Engineer: The target is the transposase IS200-like domain-containing protein from candidate division TA06 bacterium.
Target sequence: MKRPRPPHIYVDNADYFLTMATYEHHSLFDTDEKKWLLKTALDHAVNTSGYFLHGWVILCSHLHVLIRITLGATLPGFVSRITGKSGIELNKLDGKPGRRVWYQYWDRCVRNESDFYVRLNYIHQNCVKHGYVDDMSLYLFSSYREYVERHGQKWVDECFRMYPVVDFAPEEGLE
Starting binder: SREAYLEEMRRQNAELLEVQDAALAFRIRLKQAGGDDPDNQEKRRIVVAMLVEAYLTLVRGEDYDFSEIRDFLR

The two are predicted to dock like this:
């Protein structure tokens, strides 16, 4: 029987917090359709790499993911699959062949359980922090609803109480 | 059984990925055929909403009937 807490601390694999930003922070993923285009590219990269996707949020100009890496793929290769597919397809959708879509990415190894949940909660609160919605449950393009559906609202509320969100320094790719 | 359940969930998730690709191709075709046409815009909005619902259904561990989405894409 599985507990409500995610099973994610294992010896052989490491968890990473990844941020990817659009070129010059342009709001290229500014519709639901475009955000789901990016989610599709993320899903393909996860499927191909064998990485485990713990959490995600897609905003207009960047995305954050919390992943468990595996030996089956390198992190730069994982990112390249996302940027390659989403860039080409977004440019087809917008009718702008050759447009530069992506700038760069930043990653940080997750150090422990507390660090994991602080970052997960940051991911889920990010849509509120940036003013997209007033309530995390209203934002379709994050893993927040996934955690509510799987673990229940009480678990999610307790997680936020135990691991309050902090602002991360710019050198972690959050600005 | 647990093994049968997990195998079905893997199959459902693989189908979601396939359907997401088909829906994206559909949306690109509609955008190219007349992206400002209100009917095309509405169709693209609807299919994204259906994909989100399918995703959350699978997150709950429930079966999703992808034939609805596939029929919509015709």
């Amino acid at each position: 029987m599985k507990r409500p807490r995610p099973p994610h601390i294992y010896v052989d694999n490491a968890d990473y917090f990844l941020t990817m930003a659009t070129y010059e922070h342009h709001s290229l993923f500014d519709t639901d359709e475009k955000k789901w285009l990016l989610k599709t590219a993320l899903d393909h990269a996860v499927n191909t790499s064998g990485y485990f996707l713990h959490g995600w949020v897609i905003l207009c100009s960047h995305l954050h993911v919390l992943i468990r890496i595996t030996l089956g793929a390198t992190l730069p290769g994982f990112v390249s699959r996302i940027t390659g597919k989403s860039g080409i397809e977004l440019n087809k959708l917008d009718g702008k062949p050759g447009r530069r879509v992506w700038y760069q990415y930043w990653d940080r190894c997750v150090r422990n359980e507390s660090d994991f949940y602080v970052r997960l909660n940051y991911i889920h609160q990010n849509c509120v922090k940036h003013g997209y919605v007033d309530d995390m449950s209203l934002y379709l393009f994050s893993s927040y609803r996934e955690y509510v559906e799987r673990h229940g609202q009480k678990w999610v509320d307790e997680c936020f109480r135990m691991y309050p969100v902090v602002d991360f320094a710019p050198e972690e790719g959050l600005e | 059984s647990r093994e049968a359940y997990l195998e079905e969930m893997r199959r459902q998730n693989a189908e979601l990925l396939e359907v997401q690709d088909a829906a994206l191709a559909f949306r690109i075709r509609l955008k190219q055929a007349g992206g400002d046409d209100p009917d095309n815009q509405e169709k693209r909005r609807i299919v994204v909403a259906m994909l989100v619902e399918a995703y959350l259904t699978l997150v709950r561990g429930e079966d999703y009937d992808f034939s609805e989405i596939r029929d919509f894409l015709r």
None of the binders discussed here has been made or tested; structures, contacts and binding effects alike are computed predictions. The first candidate carries D21→T and R27→L, both in the binder's helix 1. What do the old residues do?

Analyst: Binder D21 hydrogen-bonds to target H44 and forms a salt bridge with target K85. Binder R27 pairs with target E33 and also hydrogen-bonds to its backbone. With both replaced, the candidate is much less likely to bind, by the model, so the start remains the running best. T21 keeps the H44 hydrogen bond, but, being uncharged, cannot pair with K85; L27 still touches E33 without a salt bridge. Lost charge pairing probably contributes, though the pair doesn't say which substitution matters more.

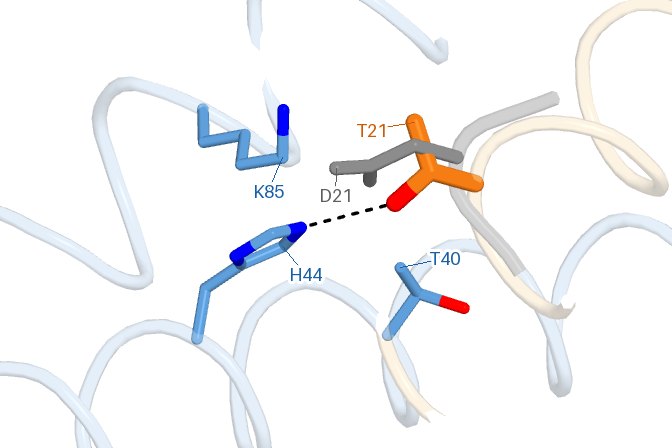
D21→T on the binder, near target T40, H44 and K85, with the old side chain gray, the new one orange and the target blue. In every panel, a dashed line is a polar contact in that particular model; the discussion ignores those that don't recur across predictions.

Engineer: Next come M9→F and Q20→A, again in helix 1.

Analyst: M9 has no steady contact with the target. Q20 hydrogen-bonds to target W36 and lies against W36 and T40. Predicted binding is weaker, and the start stands. F9 still finds no steady contact, while A20 keeps only T40. Alanine's side chain cannot hydrogen-bond, which may explain part of the loss.

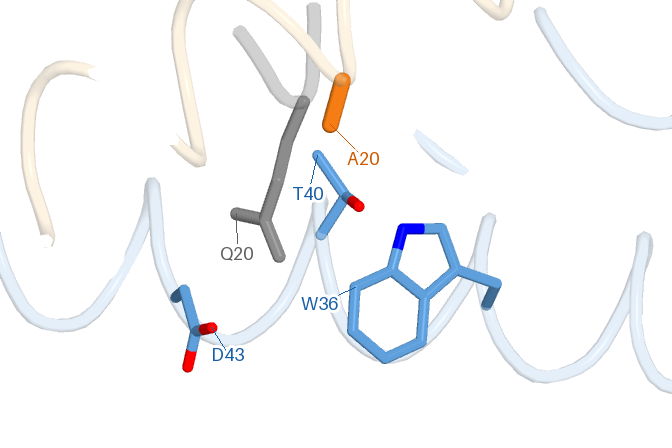
Q20→A on the binder, with target W36, T40 and D43.

Engineer: Consider L6→D, early in helix 1, with D36→G in the loop between the helices.

Analyst: Neither old residue steadily touches the target. Even so, by the model this candidate is much less likely to bind, and it isn't kept. The new residues make no steady contacts either, so the interface doesn't explain the drop. Glycine's flexibility could loosen the loop, but that is only a possibility.

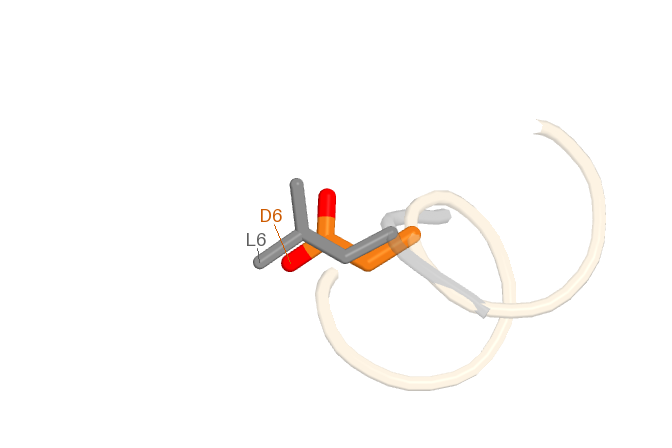
L6→D on the binder, with no target residue close enough to be drawn.

Engineer: What about trimming both helices, with I28→A in helix 1 and L51→A in helix 2?

Analyst: I28 rests on target K92, and L51 on target W36. Predicted binding is much weaker with both cut back, so the start still leads. The model doesn't settle on a placement for this candidate, leaving no new contacts to read. Alanine offers less nonpolar surface at both sites, a likely but unseparated cause.

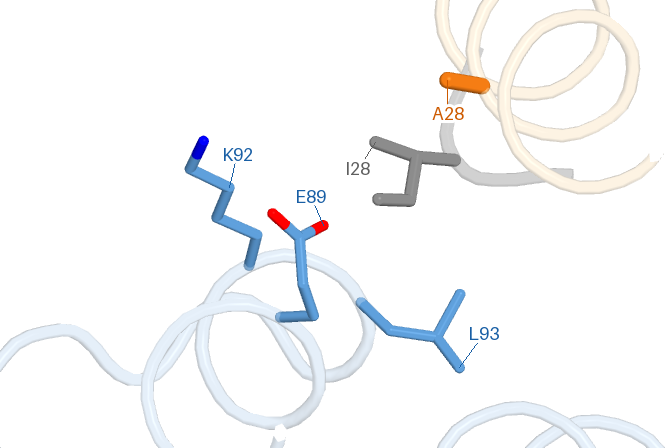
I28→A on the binder, with target E89, K92 and L93.

Engineer: L6→D returns, now with L24→I in helix 1.

Analyst: L6 still has no steady partner; L24 touches target L37 and E89. This candidate is more likely to bind, by the model, and both substitutions are carried forward in the new running best. I24 keeps L37 and E89 and adds T40, while D6 stays free of the target. The branched isoleucine may suit this patch better, but the gain belongs to the pair.

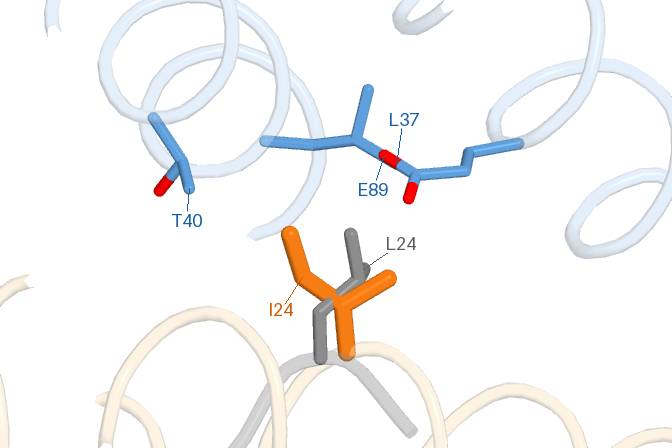
L24→I on the binder, with target L37, T40 and E89.

Engineer: On that background, try A14→Q in helix 1 and V52→N in helix 2.

Analyst: A14 has no steady contact, and V52 rests on target L140. The result is a large drop in predicted binding, and neither substitution is kept. No dependable placement emerges, so the contacts can't explain it. Putting polar asparagine beside nonpolar L140 is one possible cost.

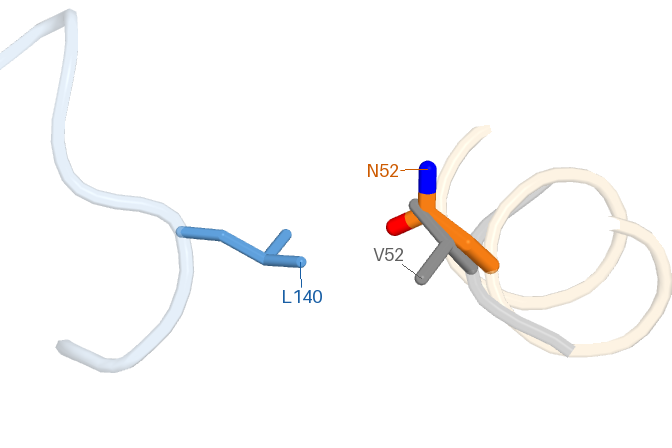
V52→N on the binder, laid onto the earlier design's pose, with target L140.

Engineer: Now K31→A, near the end of helix 1, and Y55→H in helix 2.

Analyst: K31 touches target L93 and hydrogen-bonds to its backbone. Y55 lies on target W36 and L140 and hydrogen-bonds to E146. The candidate is less likely to bind, by the model, leaving the running best unchanged. A31 only grazes L93; H55 keeps W36 and the E146 hydrogen bond but loses L140. Alanine's short, uncharged side chain may be part of the problem.

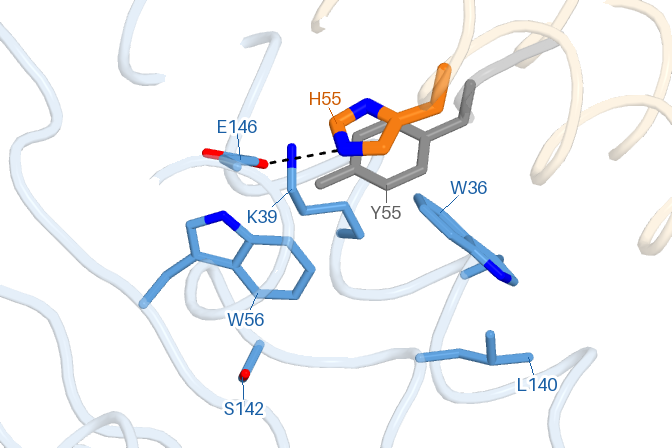
Y55→H on the binder, with target W36, K39, W56, L140, S142 and E146.

Engineer: And L17→V in helix 1 with R44→Q at the start of helix 2?

Analyst: L17 sits against target T40, D43 and H44, while R44 forms a salt bridge with target E33. Predicted binding falls sharply, so both substitutions are dropped. V17 no longer reaches T40, and Q44 has only a marginal contact with E33. A smaller nonpolar side chain and a lost charge both plausibly hurt.

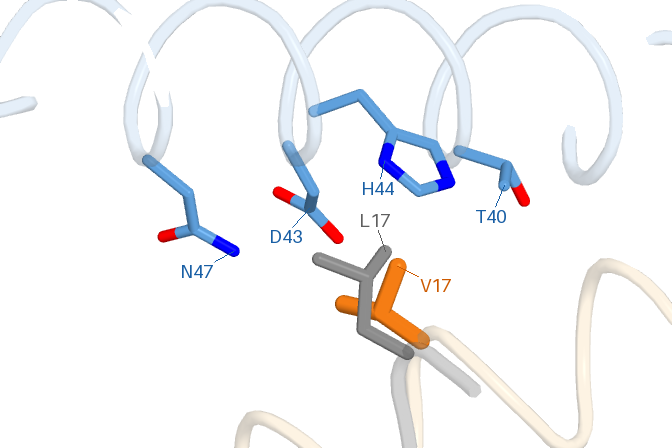
L17→V on the binder, with target T40, D43, H44 and N47.

Engineer: Two nonpolar sites in helix 1 change next: I24→Y and I28→L.

Analyst: I24 touches target L37, T40 and E89; I28 touches E89, K92 and L93. By the model, this pair is less likely to bind than the running best, which stays. Y24 gains a hydrogen bond to the backbone of E89 but loses T40, and L28 loses E89. Binder R27 and K31 also lose their backbone hydrogen bonds. Tyrosine's bulk may disturb the fit, outweighing its new bond.

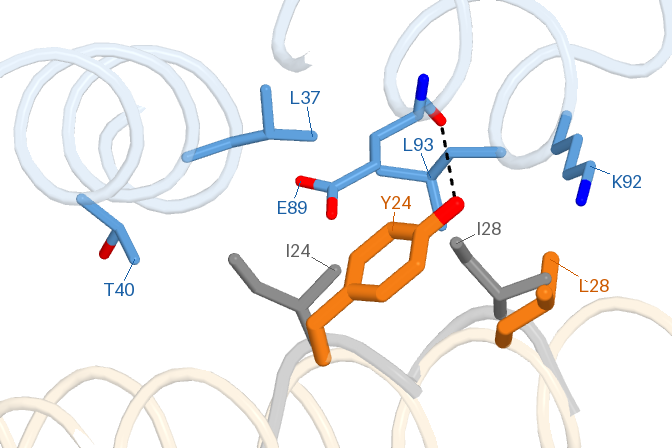
I24→Y and I28→L on the binder, with target L37, T40, E89, K92 and L93.

Engineer: K31→R keeps a positive charge in helix 1. It comes with R60→Y, near the end of helix 2.

Analyst: K31 touches L93 and hydrogen-bonds to its backbone; R60 makes only slight contact with target E149. Predicted binding is much weaker, and the running best holds. The new placement is too uncertain to interpret. Since arginine preserves the charge, charge alone can't account for a problem at position 31.

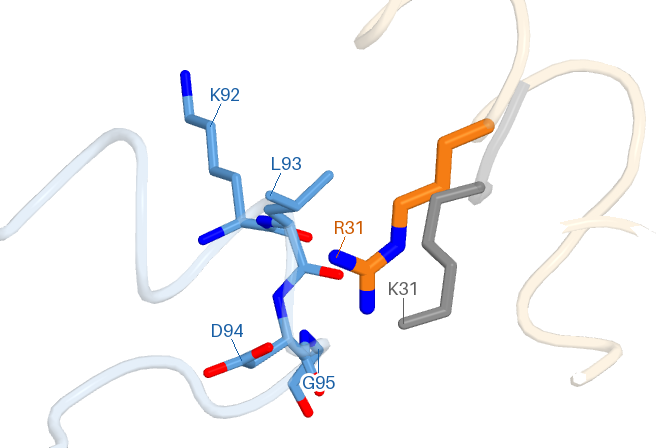
K31→R on the binder, laid onto the earlier design's pose, with target K92, L93, D94 and G95.

Engineer: What happens with R27→F in helix 1 and V59→H in helix 2?

Analyst: R27 has its salt bridge and backbone hydrogen bond to E33, and V59 touches target E146 and E149. The model sees essentially no change in binding, so neither substitution is adopted. F27 still touches E33 without the charge pairing. H59 keeps E146, and its backbone hydrogen-bonds to target R150. The R27 salt bridge may therefore matter less than it looks, unless H59 compensates.

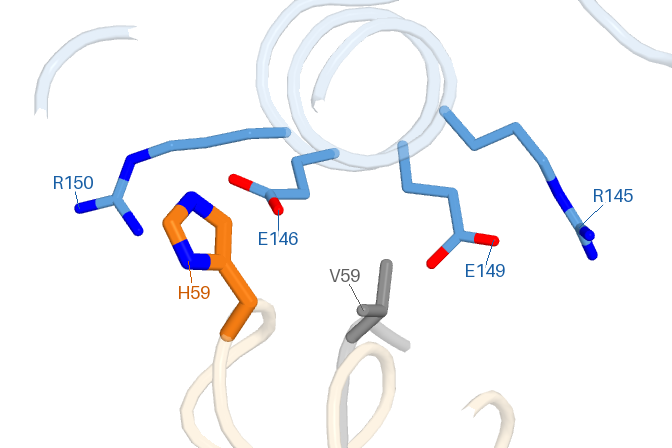
V59→H on the binder, with target R145, E146, E149 and R150.

Engineer: Then R44→I and Y55→V, both in helix 2.

Analyst: R44 pairs with E33; Y55 touches W36 and L140 and hydrogen-bonds to E146. The candidate is much less likely to bind, by the model, and is set aside. The binder shifts on the target. I44 touches E33 without a salt bridge, and V55 retains only contact with E146. Valine lacks both tyrosine's aromatic ring and its hydrogen-bonding group, a probable part of the loss.

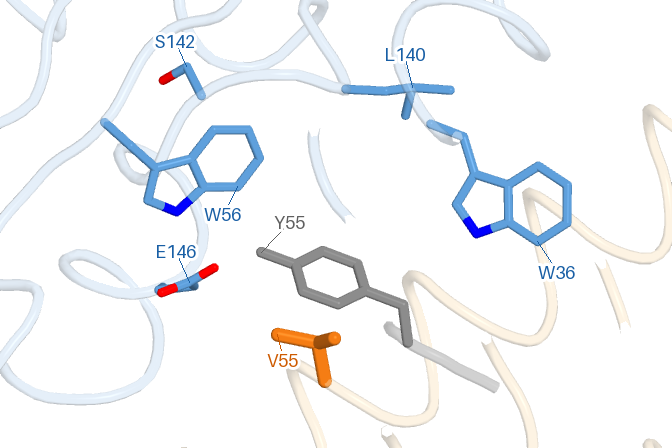
Y55→V on the binder, with target W36, W56, L140, S142 and E146.

Engineer: L17→Y enlarges a helix 1 residue, while V48→I adds a little bulk in helix 2.

Analyst: L17 touches T40, D43 and H44, and V48 touches target D32 and E33. Predicted binding is again far weaker, so the running best keeps L17 and V48. There is no reliable placement to inspect. Crowding by the larger side chains is possible, but the contacts cannot confirm it.

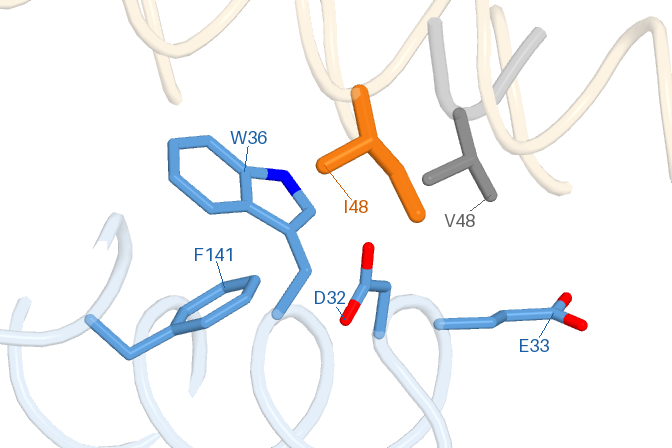
V48→I on the binder, with target D32, E33, W36 and F141.

Engineer: Suppose Q20→L and I24→T swap polar and nonpolar character in helix 1.

Analyst: Q20 touches T40, while I24 covers L37, T40 and E89. By the model, the swap is much less likely to bind and isn't kept. L20 touches W36 and T40, but T24 retains only E89. The smaller, more polar threonine probably gives up useful nonpolar contact with L37.

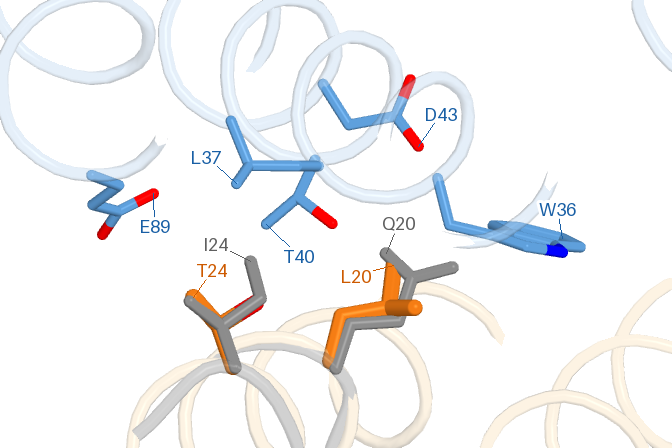
I24→T and Q20→L on the binder, with target W36, L37, T40, D43 and E89.

Engineer: Q20→A and V52→N have each appeared before with other partners. What if they come together?

Analyst: Before the change, Q20 touches T40 and V52 touches L140. Predicted binding is stronger, and both substitutions join the running best. A20 now rests on W36. N52 keeps L140 and adds hydrogen bonds to D32 and W36, which valine's side chain cannot make. That likely helps, but the gain belongs to the pair.

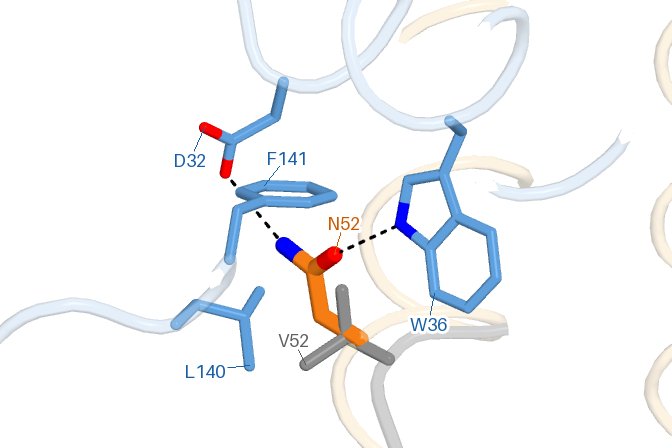
V52→N on the binder, with target D32, W36, L140 and F141.

Engineer: Now both helices revert at one site each: I24→L and N52→V.

Analyst: I24 touches L37, T40 and E89; N52 hydrogen-bonds to D32 and W36 and touches L140. The reversions make the candidate less likely to bind, by the model, so I24 and N52 stay. L24 loses T40, and V52 keeps only L140. Losing the asparagine's hydrogen bonds is a likely contributor.

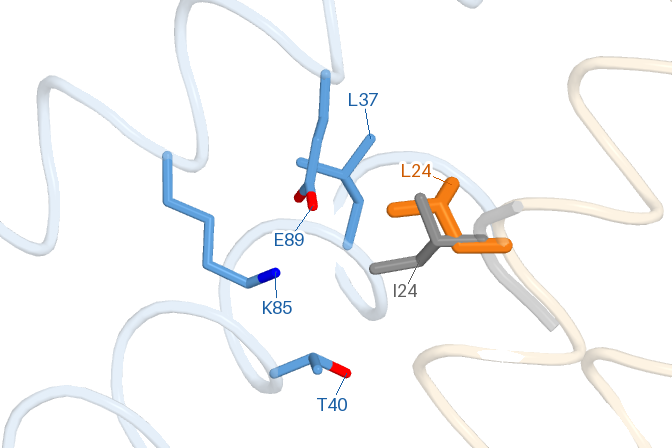
I24→L on the binder, with target L37, T40, K85 and E89.

Engineer: M9→F and R27→L are next, both in helix 1.

Analyst: M9 has no steady contact; R27 pairs with E33 and hydrogen-bonds to its backbone. Predicted binding is about level, and the running best is unchanged. F9 reaches E146, while L27 touches E33 without the salt bridge. New aromatic contact may offset lost charge pairing, though the pair can't prove it.

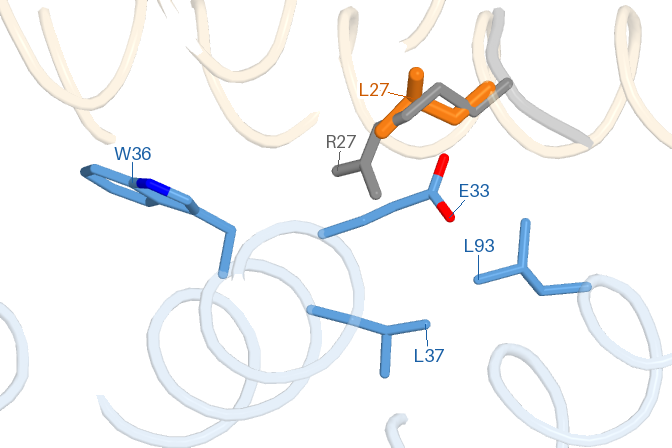
R27→L on the binder, with target E33, W36, L37 and L93.

Engineer: Keep R27 and combine M9→F with A14→Q instead.

Analyst: Neither M9 nor A14 steadily touches the target beforehand. The model again finds no meaningful difference, so neither substitution is carried forward. F9 touches E146, and Q14 hydrogen-bonds to target N47. These extra contacts bring no clear predicted gain, and the contacts don't say why.

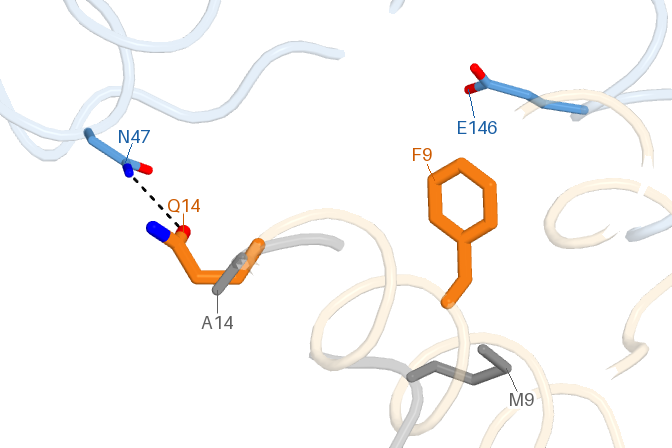
M9→F and A14→Q on the binder, with target N47 and E146.

Engineer: Which design leads overall?

Analyst: The one carrying L6→D, Q20→A, L24→I and V52→N, which is predicted to bind better than the start.
Final binder: SREAYDEEMRRQNAELLEVADAAIAFRIRLKQAGGDDPDNQEKRRIVVAMLNEAYLTLVRGEDYDFSEIRDFLR

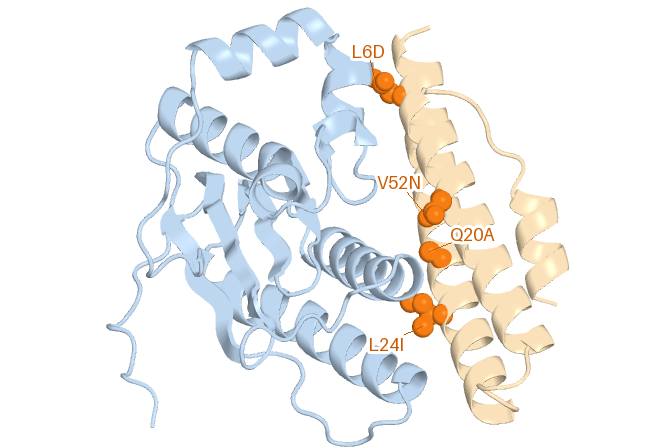
The whole final complex, with the target pale blue, the binder pale orange and the side chains that differ from the start as orange spheres.

Engineer: So what does this target want from a binder?

Analyst: The predictions favor two helices with a nonpolar core and selected polar contacts. In helix 1, L17 and I24 cover the patch around L37, T40 and H44, with I28 beside E89 and K92. Every replacement tried at these three sites accompanies weaker predicted binding, except L24→I. In helix 2, L51 and Y55 meet W36, and Y55 also hydrogen-bonds to E146.

Around that core, keep D21 facing H44 and K85, K31 at L93, and R44 opposite E33. Asparagine at 52 can serve D32 and W36, but its partner matters: it fares badly with A14→Q and well with Q20→A. Alanine at 20 is similarly dependent on context.

Avoid shrinking the nonpolar contacts, adding bulk at 17 or 24, or removing charge at 21 or 44. R27 looks more tolerant, since two pairs replacing it hold level. These remain cautious lessons, because every candidate changes two residues at once.